Mutating a minibinder against a Nitrospiraceae HTH merR-type domain-containing protein

Target sequence: MSDRLLMTNDAARLLERAGPTVRYYERIGRLPAQRTADGTRLFKEEDVMKLKKELDGSKGLEAVIGV

Starting binder, 94 residues: MLLLIRILRKMLRKEGPSKKQRALAEAVIRQMEAEAAAEENEEAAEAAERSLSLDELMNMMARSVEAVGYLQGYSEDEIDDLLSVIFDFMREEA

Folding the sequences together gives this model.
């Protein structure tokens, strides 16, 4: 049920990143965004969590065993 | 902070950054130097900084540039434009 839309600040909190880093990831295409009529970025929570998993995976070489 | 200062100084040697981008980057360097001078164990702090991934270094840079940029009256777009230049430079050096 994660159809939740997040503003940049909320996405940054989930990613444990600064807001400008989130905007940079959107700019280079790593994190898709929707725009409101006034230009505000909205991110799907599922896309943010997917990016978080990718970033956490590159940090740690944790073996996923028995999934 | 010393690794991030070195990155900024190395980027500024290139001819790409605008005058406005240089001014903000120099303000960030001044803030980072002040923080480094207050640090009791710079060697340990620098060693910890060198153990960080590229993404973690980029995020530390973003926090510093954003904080200084707002204090100096730069717009969100100006902060983002400088960070894009810095990030592209850091990714090329990686």

All structures and outcomes were computed rather than measured, with each effect judged by comparing predicted interfaces.

Mutant 1. E56Q/N59H/L83H seemed, in the prediction, to diminish affinity. Two mutations lay in binder helix 4 and one in helix 5. Neither the starting binder nor the mutant docked reliably, so no contact could explain the drop. The start remained the working design.

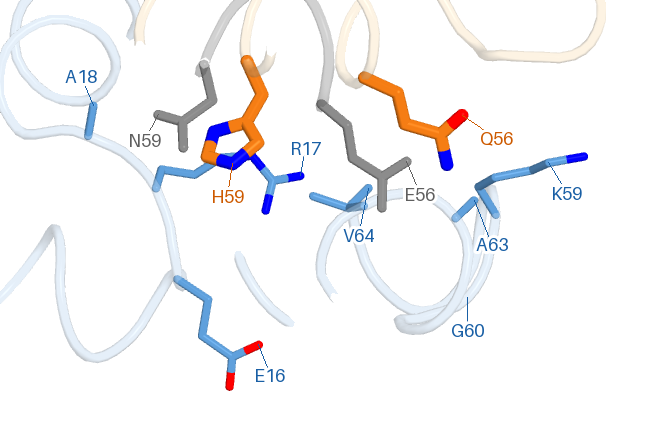
N59H and E56Q near target E16, R17, A18 and K59, with old side chains gray, new ones orange and target residues blue. In every panel, a dashed line is a polar contact in that particular model; a bond that most other predictions lack is treated as absent in the text.

Mutant 2. D55S/E66R/E76R was flagged as probably looser than the working design in the model. It removed three acidic side chains from helices 4 and 5 and added two arginines. The binder's placement stayed uncertain, leaving the cause unclear, and the mutations were dropped.

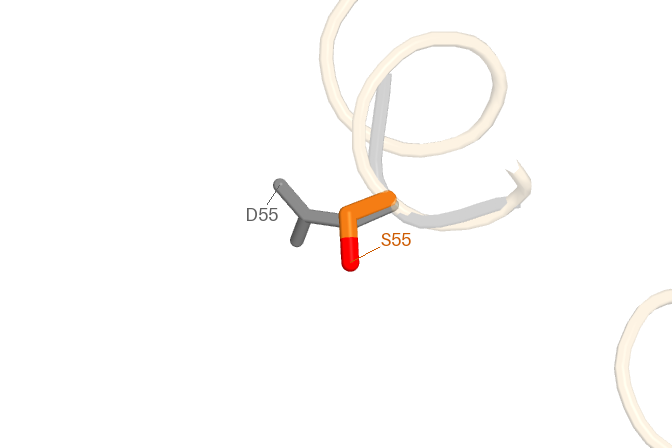
D55S, with the old binder laid onto the new pose and no target residue close enough to draw.

Mutant 3. The R91I variant kept about the same predicted affinity. Exchanging a long cation in helix 5 for a branched hydrophobe still gave no dependable binding mode, and R91 was retained.

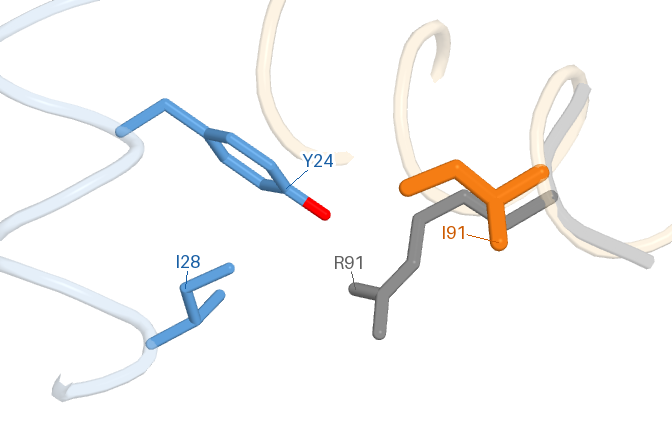
R91I with target Y24 and I28.

Mutant 4. R63P/S75T was evaluated, and the predicted verdict was a gain. The binder now took up a defined position, with P63 in helix 4 resting against target A18, while T75, in a loop, made no lasting contact. Proline can bend a helix, which may have altered how helix 4 met the target, but neither mutation was tested alone. This became the working design.

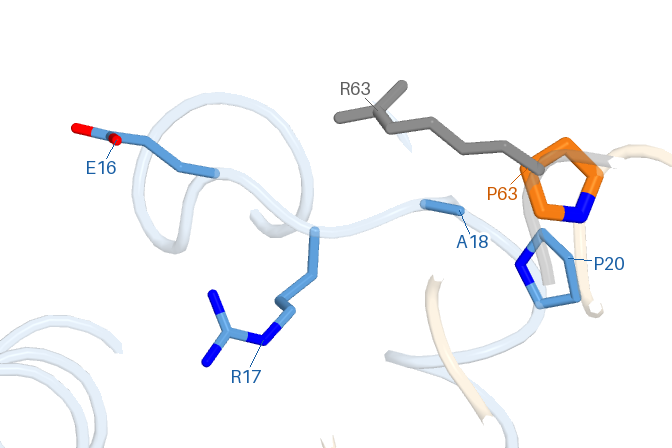
R63P with target E16, R17, A18 and P20.

Mutant 5. P63N/E76A seemed to diminish modelled affinity sharply. P63 had touched target A18, and E76 in helix 5 had lain against target R23 and formed salt bridges with it and target R41. The mutant no longer docked reliably. Alanine cannot pair with arginine, a plausible cause, though the change at 63 may have contributed. Both were discarded.

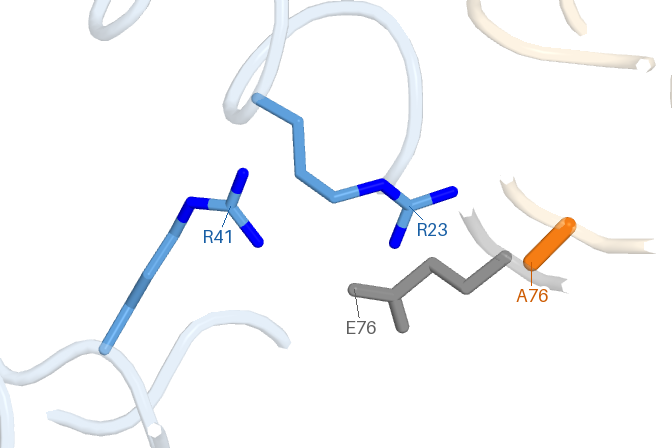
E76A with target R23 and R41.

Mutant 6. P63M/E76W/F87S was flagged as probably far looser in the prediction. The defined binding mode vanished again. Besides replacing the proline beside target A18, this mutant took away the charge facing target R23 and R41 and the helix 5 ring that packed against target Y24. Tryptophan offers bulk but no salt bridge, and serine is too small to cover a tyrosine, so either could have mattered. The working design stood.

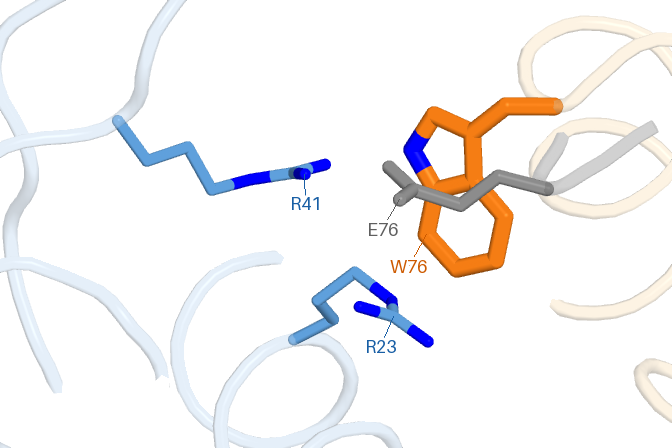
E76W with target R23 and R41.

Mutant 7. The D55E/A62F/S84R variant lost much of its predicted affinity. In helix 4, D55 had formed a salt bridge with target R17 and a hydrogen bond with target Y25, and A62 had sat against target P20. In helix 5, S84 had hydrogen-bonded to target R27. The mutant had no reliable placement. All three side chains grew, which suggested crowding, and R84 may also have been repelled by target R27. None was kept.

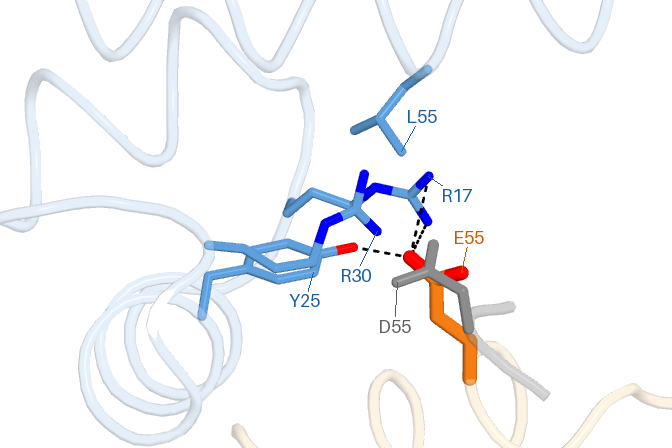
D55E with target R17, Y25, R30 and L55.

Mutant 8. L52M/N59D/E93L was assessed, with a predicted verdict of gain. Neither 52, in a loop, nor 93, in helix 5, touched the target consistently before or after. D59 preserved the asparagine's contacts, packing against target R17 and T21 and hydrogen-bonding to T21 and the backbone of target A18. A negative charge of the same size may have suited the nearby arginine.

The binder also shifted. Its D55 traded a salt bridge with target R17 for one with target R30 and met target L55. Binder D88 gained a hydrogen bond to target Y24, while D80 stopped packing against target R27. All three mutations were carried forward, their separate effects unknown.

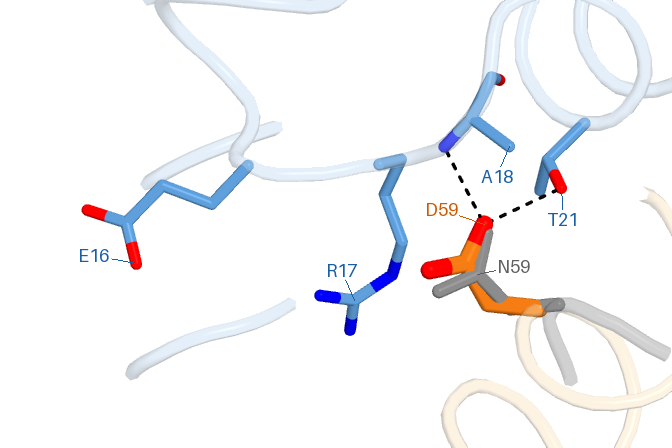
N59D with target E16, R17, A18 and T21.

Mutant 9. M58T/D59K/E66L seemed to diminish computed affinity greatly. In helix 4, M58 had packed against target Y24, D59 had held the target's R17, A18 and T21, and E66 had touched target P20 and paired with target R23. No dependable complex remained. Shortening the methionine, placing lysine beside an arginine and removing a salt bridge were all plausible causes. The mutant was set aside.

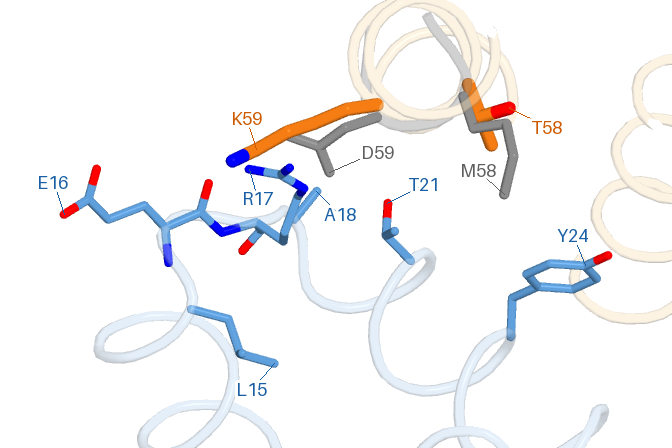
D59K and M58T, laid onto the earlier design's pose, with target R17, A18, T21 and Y24.

Mutant 10. L4R was flagged as probably tighter than the working design in the model. Neither side chain at this helix 1 position made a persistent target contact, so the contacts did not explain the gain. R4 joined the working design.

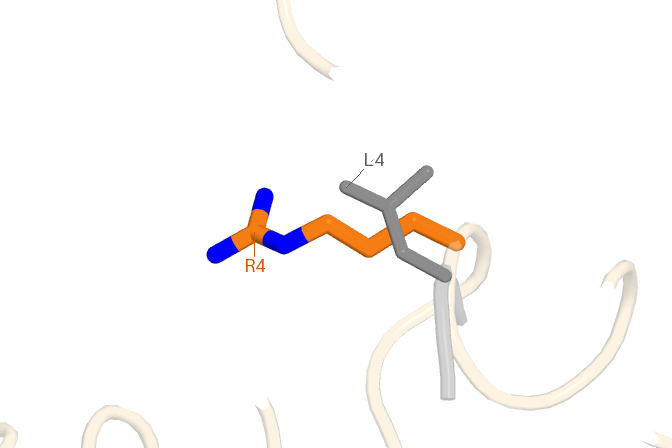
L4R, with no target residue close enough to draw.

Mutant 11. The D59G variant lost a great deal of predicted affinity, and its docking became uncertain. Glycine has no side chain to pack against target R17 and T21 or to hydrogen-bond with T21 and the target's A18 backbone. As the only mutation, it pointed to 59 as an anchor, although glycine may also have loosened helix 4. D59 stayed.

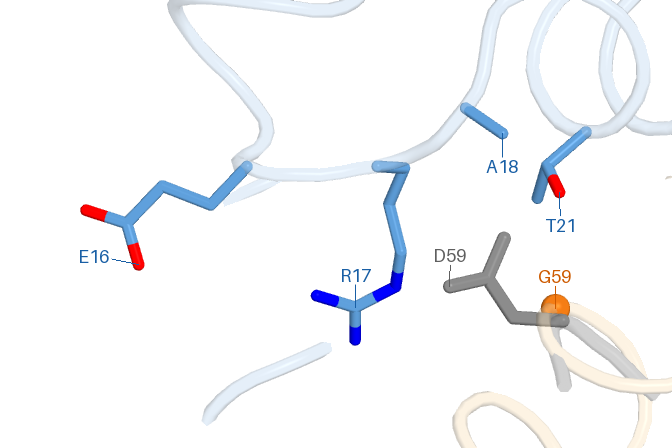
D59G with target E16, R17, A18 and T21.

Mutant 12. E56D/P63R/A67G was evaluated, and the predicted verdict was a gain. All three lay in helix 4. E56 had only grazed target R17 and K59, whereas the shorter D56 formed a salt bridge with R17. The restored R63 kept the contact with target A18 and added a hydrogen bond to the backbone of target E16, so proline was not required in this background. Position 67 stayed out of steady contact.

Elsewhere, binder D55 gained a backbone hydrogen bond with target R17, L83 met target P20, and S84 met target Y24. Binder D59 lost its packing against target T21, A62 left target P20, and E66 lost its salt bridge with target R23. The new polar contacts may have outweighed these losses, and the mutant became the working design.

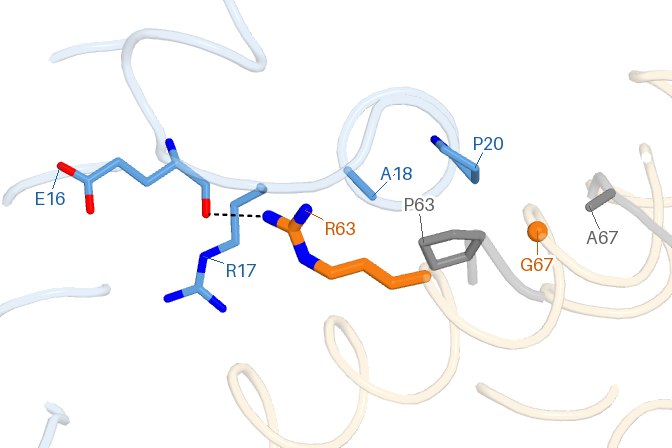
P63R and A67G with target E16, R17, A18 and P20.

Mutant 13. R6S/A94I seemed to diminish predicted affinity substantially. R6 in helix 1 had lain against target V67, and the terminal A94 had brushed target V64 and I65. Neither replacement held a contact, and the binder moved. This suggested that the target's hydrophobic tail contributed to binding, with serine perhaps too short to reach it. Both mutations were dropped.

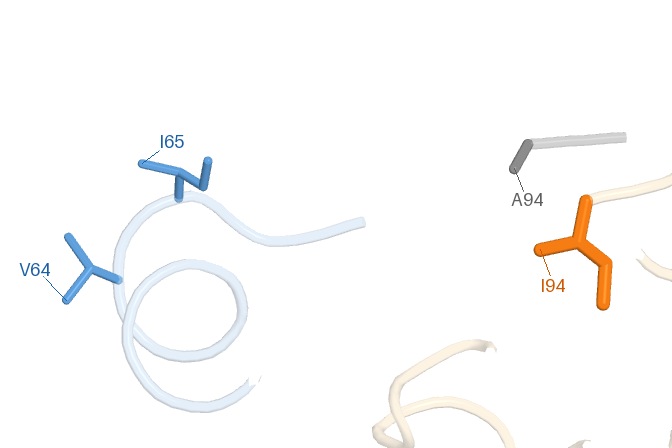
A94I with target V64 and I65.

Mutant 14. L54E/F87Y was flagged as probably much looser in the model. L54 in helix 4 had lightly touched target A63, and glutamate lost that contact. Y87 still packed against target Y24, but the binder shifted. Its S84 stopped packing against target Y24 and R27, and D88 lost its hydrogen bond to Y24. A new salt bridge between binder D56 and target K59 did not compensate. Either the charge near the nonpolar tail or the added hydroxyl could have been responsible, and neither was kept.

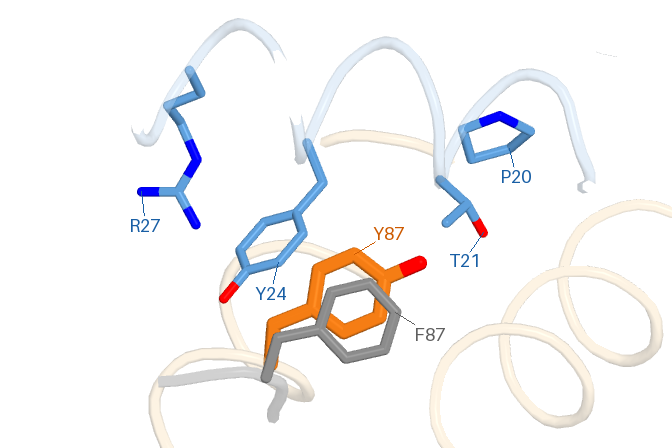
F87Y with target P20, T21, Y24 and R27.

Mutant 15. The D59E/F87I variant lost considerable predicted affinity. E59 kept the aspartate's contacts and added packing against target A18, while I87 still touched target Y24. Binder L3 gained contact with target I65, but S84 stopped packing against target R27 and R91 against target Y24. The longer acid or the missing ring may have disturbed the seating of helix 5, though the contacts only partly explained so large a drop. The working design was unchanged.

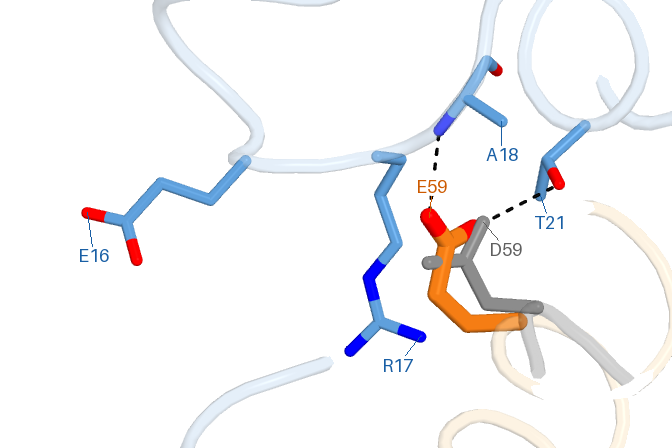
D59E with target E16, R17, A18 and T21.

Mutant 16. K10A/M32L/E39S was assessed, with a predicted verdict of gain. K10 in helix 1 had hydrogen-bonded to the backbone of target G66, whereas A10 only skimmed target V67. Positions 32, in helix 2, and 39, in a loop, had no stable contact before or after. Binder R50 gained hydrogen bonds to the backbone of target I65 and V67, and L54 now packed against target A63. Removing the lysine may have let the target's tail settle against R50, but no mutant isolated this. All three were kept.

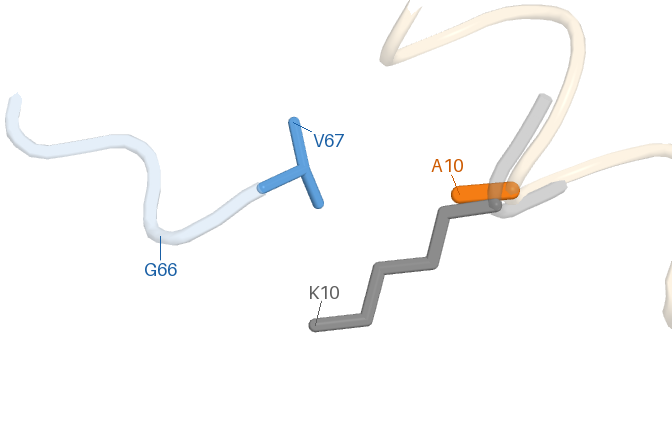
K10A with target G66 and V67.

Mutant 16 was the best design overall, with a confidently modelled interface and predicted binding far better than the start. It carried L4R/K10A/M32L/E39S/L52M/E56D/N59D/A67G/S75T/E93L, with position 63 back at arginine.

Final sequence: MLLRIRILRAMLRKEGPSKKQRALAEAVIRQLEAEAAASENEEAAEAAERSMSLDDLMDMMARSVEGVGYLQGYTEDEIDDLLSVIFDFMRELA

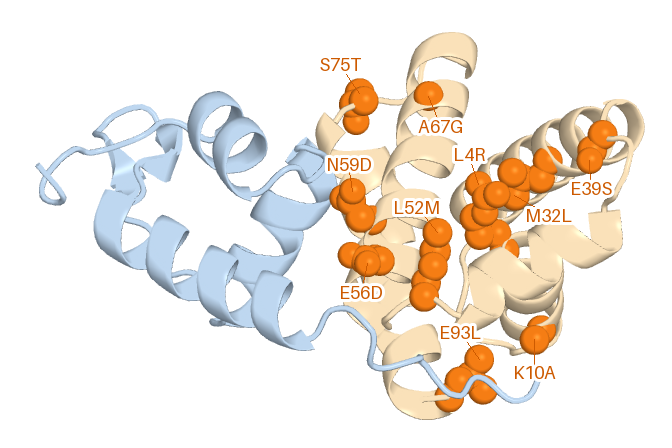
The final complex, with the target pale blue, the binder pale orange and side chains that differ from the start as orange spheres.

The predictions favored acidic side chains on binder helices 4 and 5, facing the target's basic residues. In the final model, binder D55 paired with target R30, D56 with target R17 and K59, E76 and D80 with target R23, and D81 with target R27. Position 59 had the clearest individual support: a short hydrogen-bonding side chain, aspartate in the best design, engaged target T21 and the A18 backbone.

The predictions also favored enclosing target Y24, with hydrophobic M58 and aromatic F87 packing against it and D88 and R91 supplying hydrogen bonds. A small polar S84 fitted against target Y24 and R27, while E66 and L83 covered target P20. The target's tail took nonpolar contacts from binder I7, L54, L93 and the side chain of R6, and backbone hydrogen bonds from R50 and M52.

The predictions disfavored glycine at binder position 59. Less certainly, because these changes came in combinations, they disfavored removing the acid at 76, lengthening 55 or 59, adding bulk at 62 or 84, replacing F87, shortening R6 or M58, and putting a charge at 54.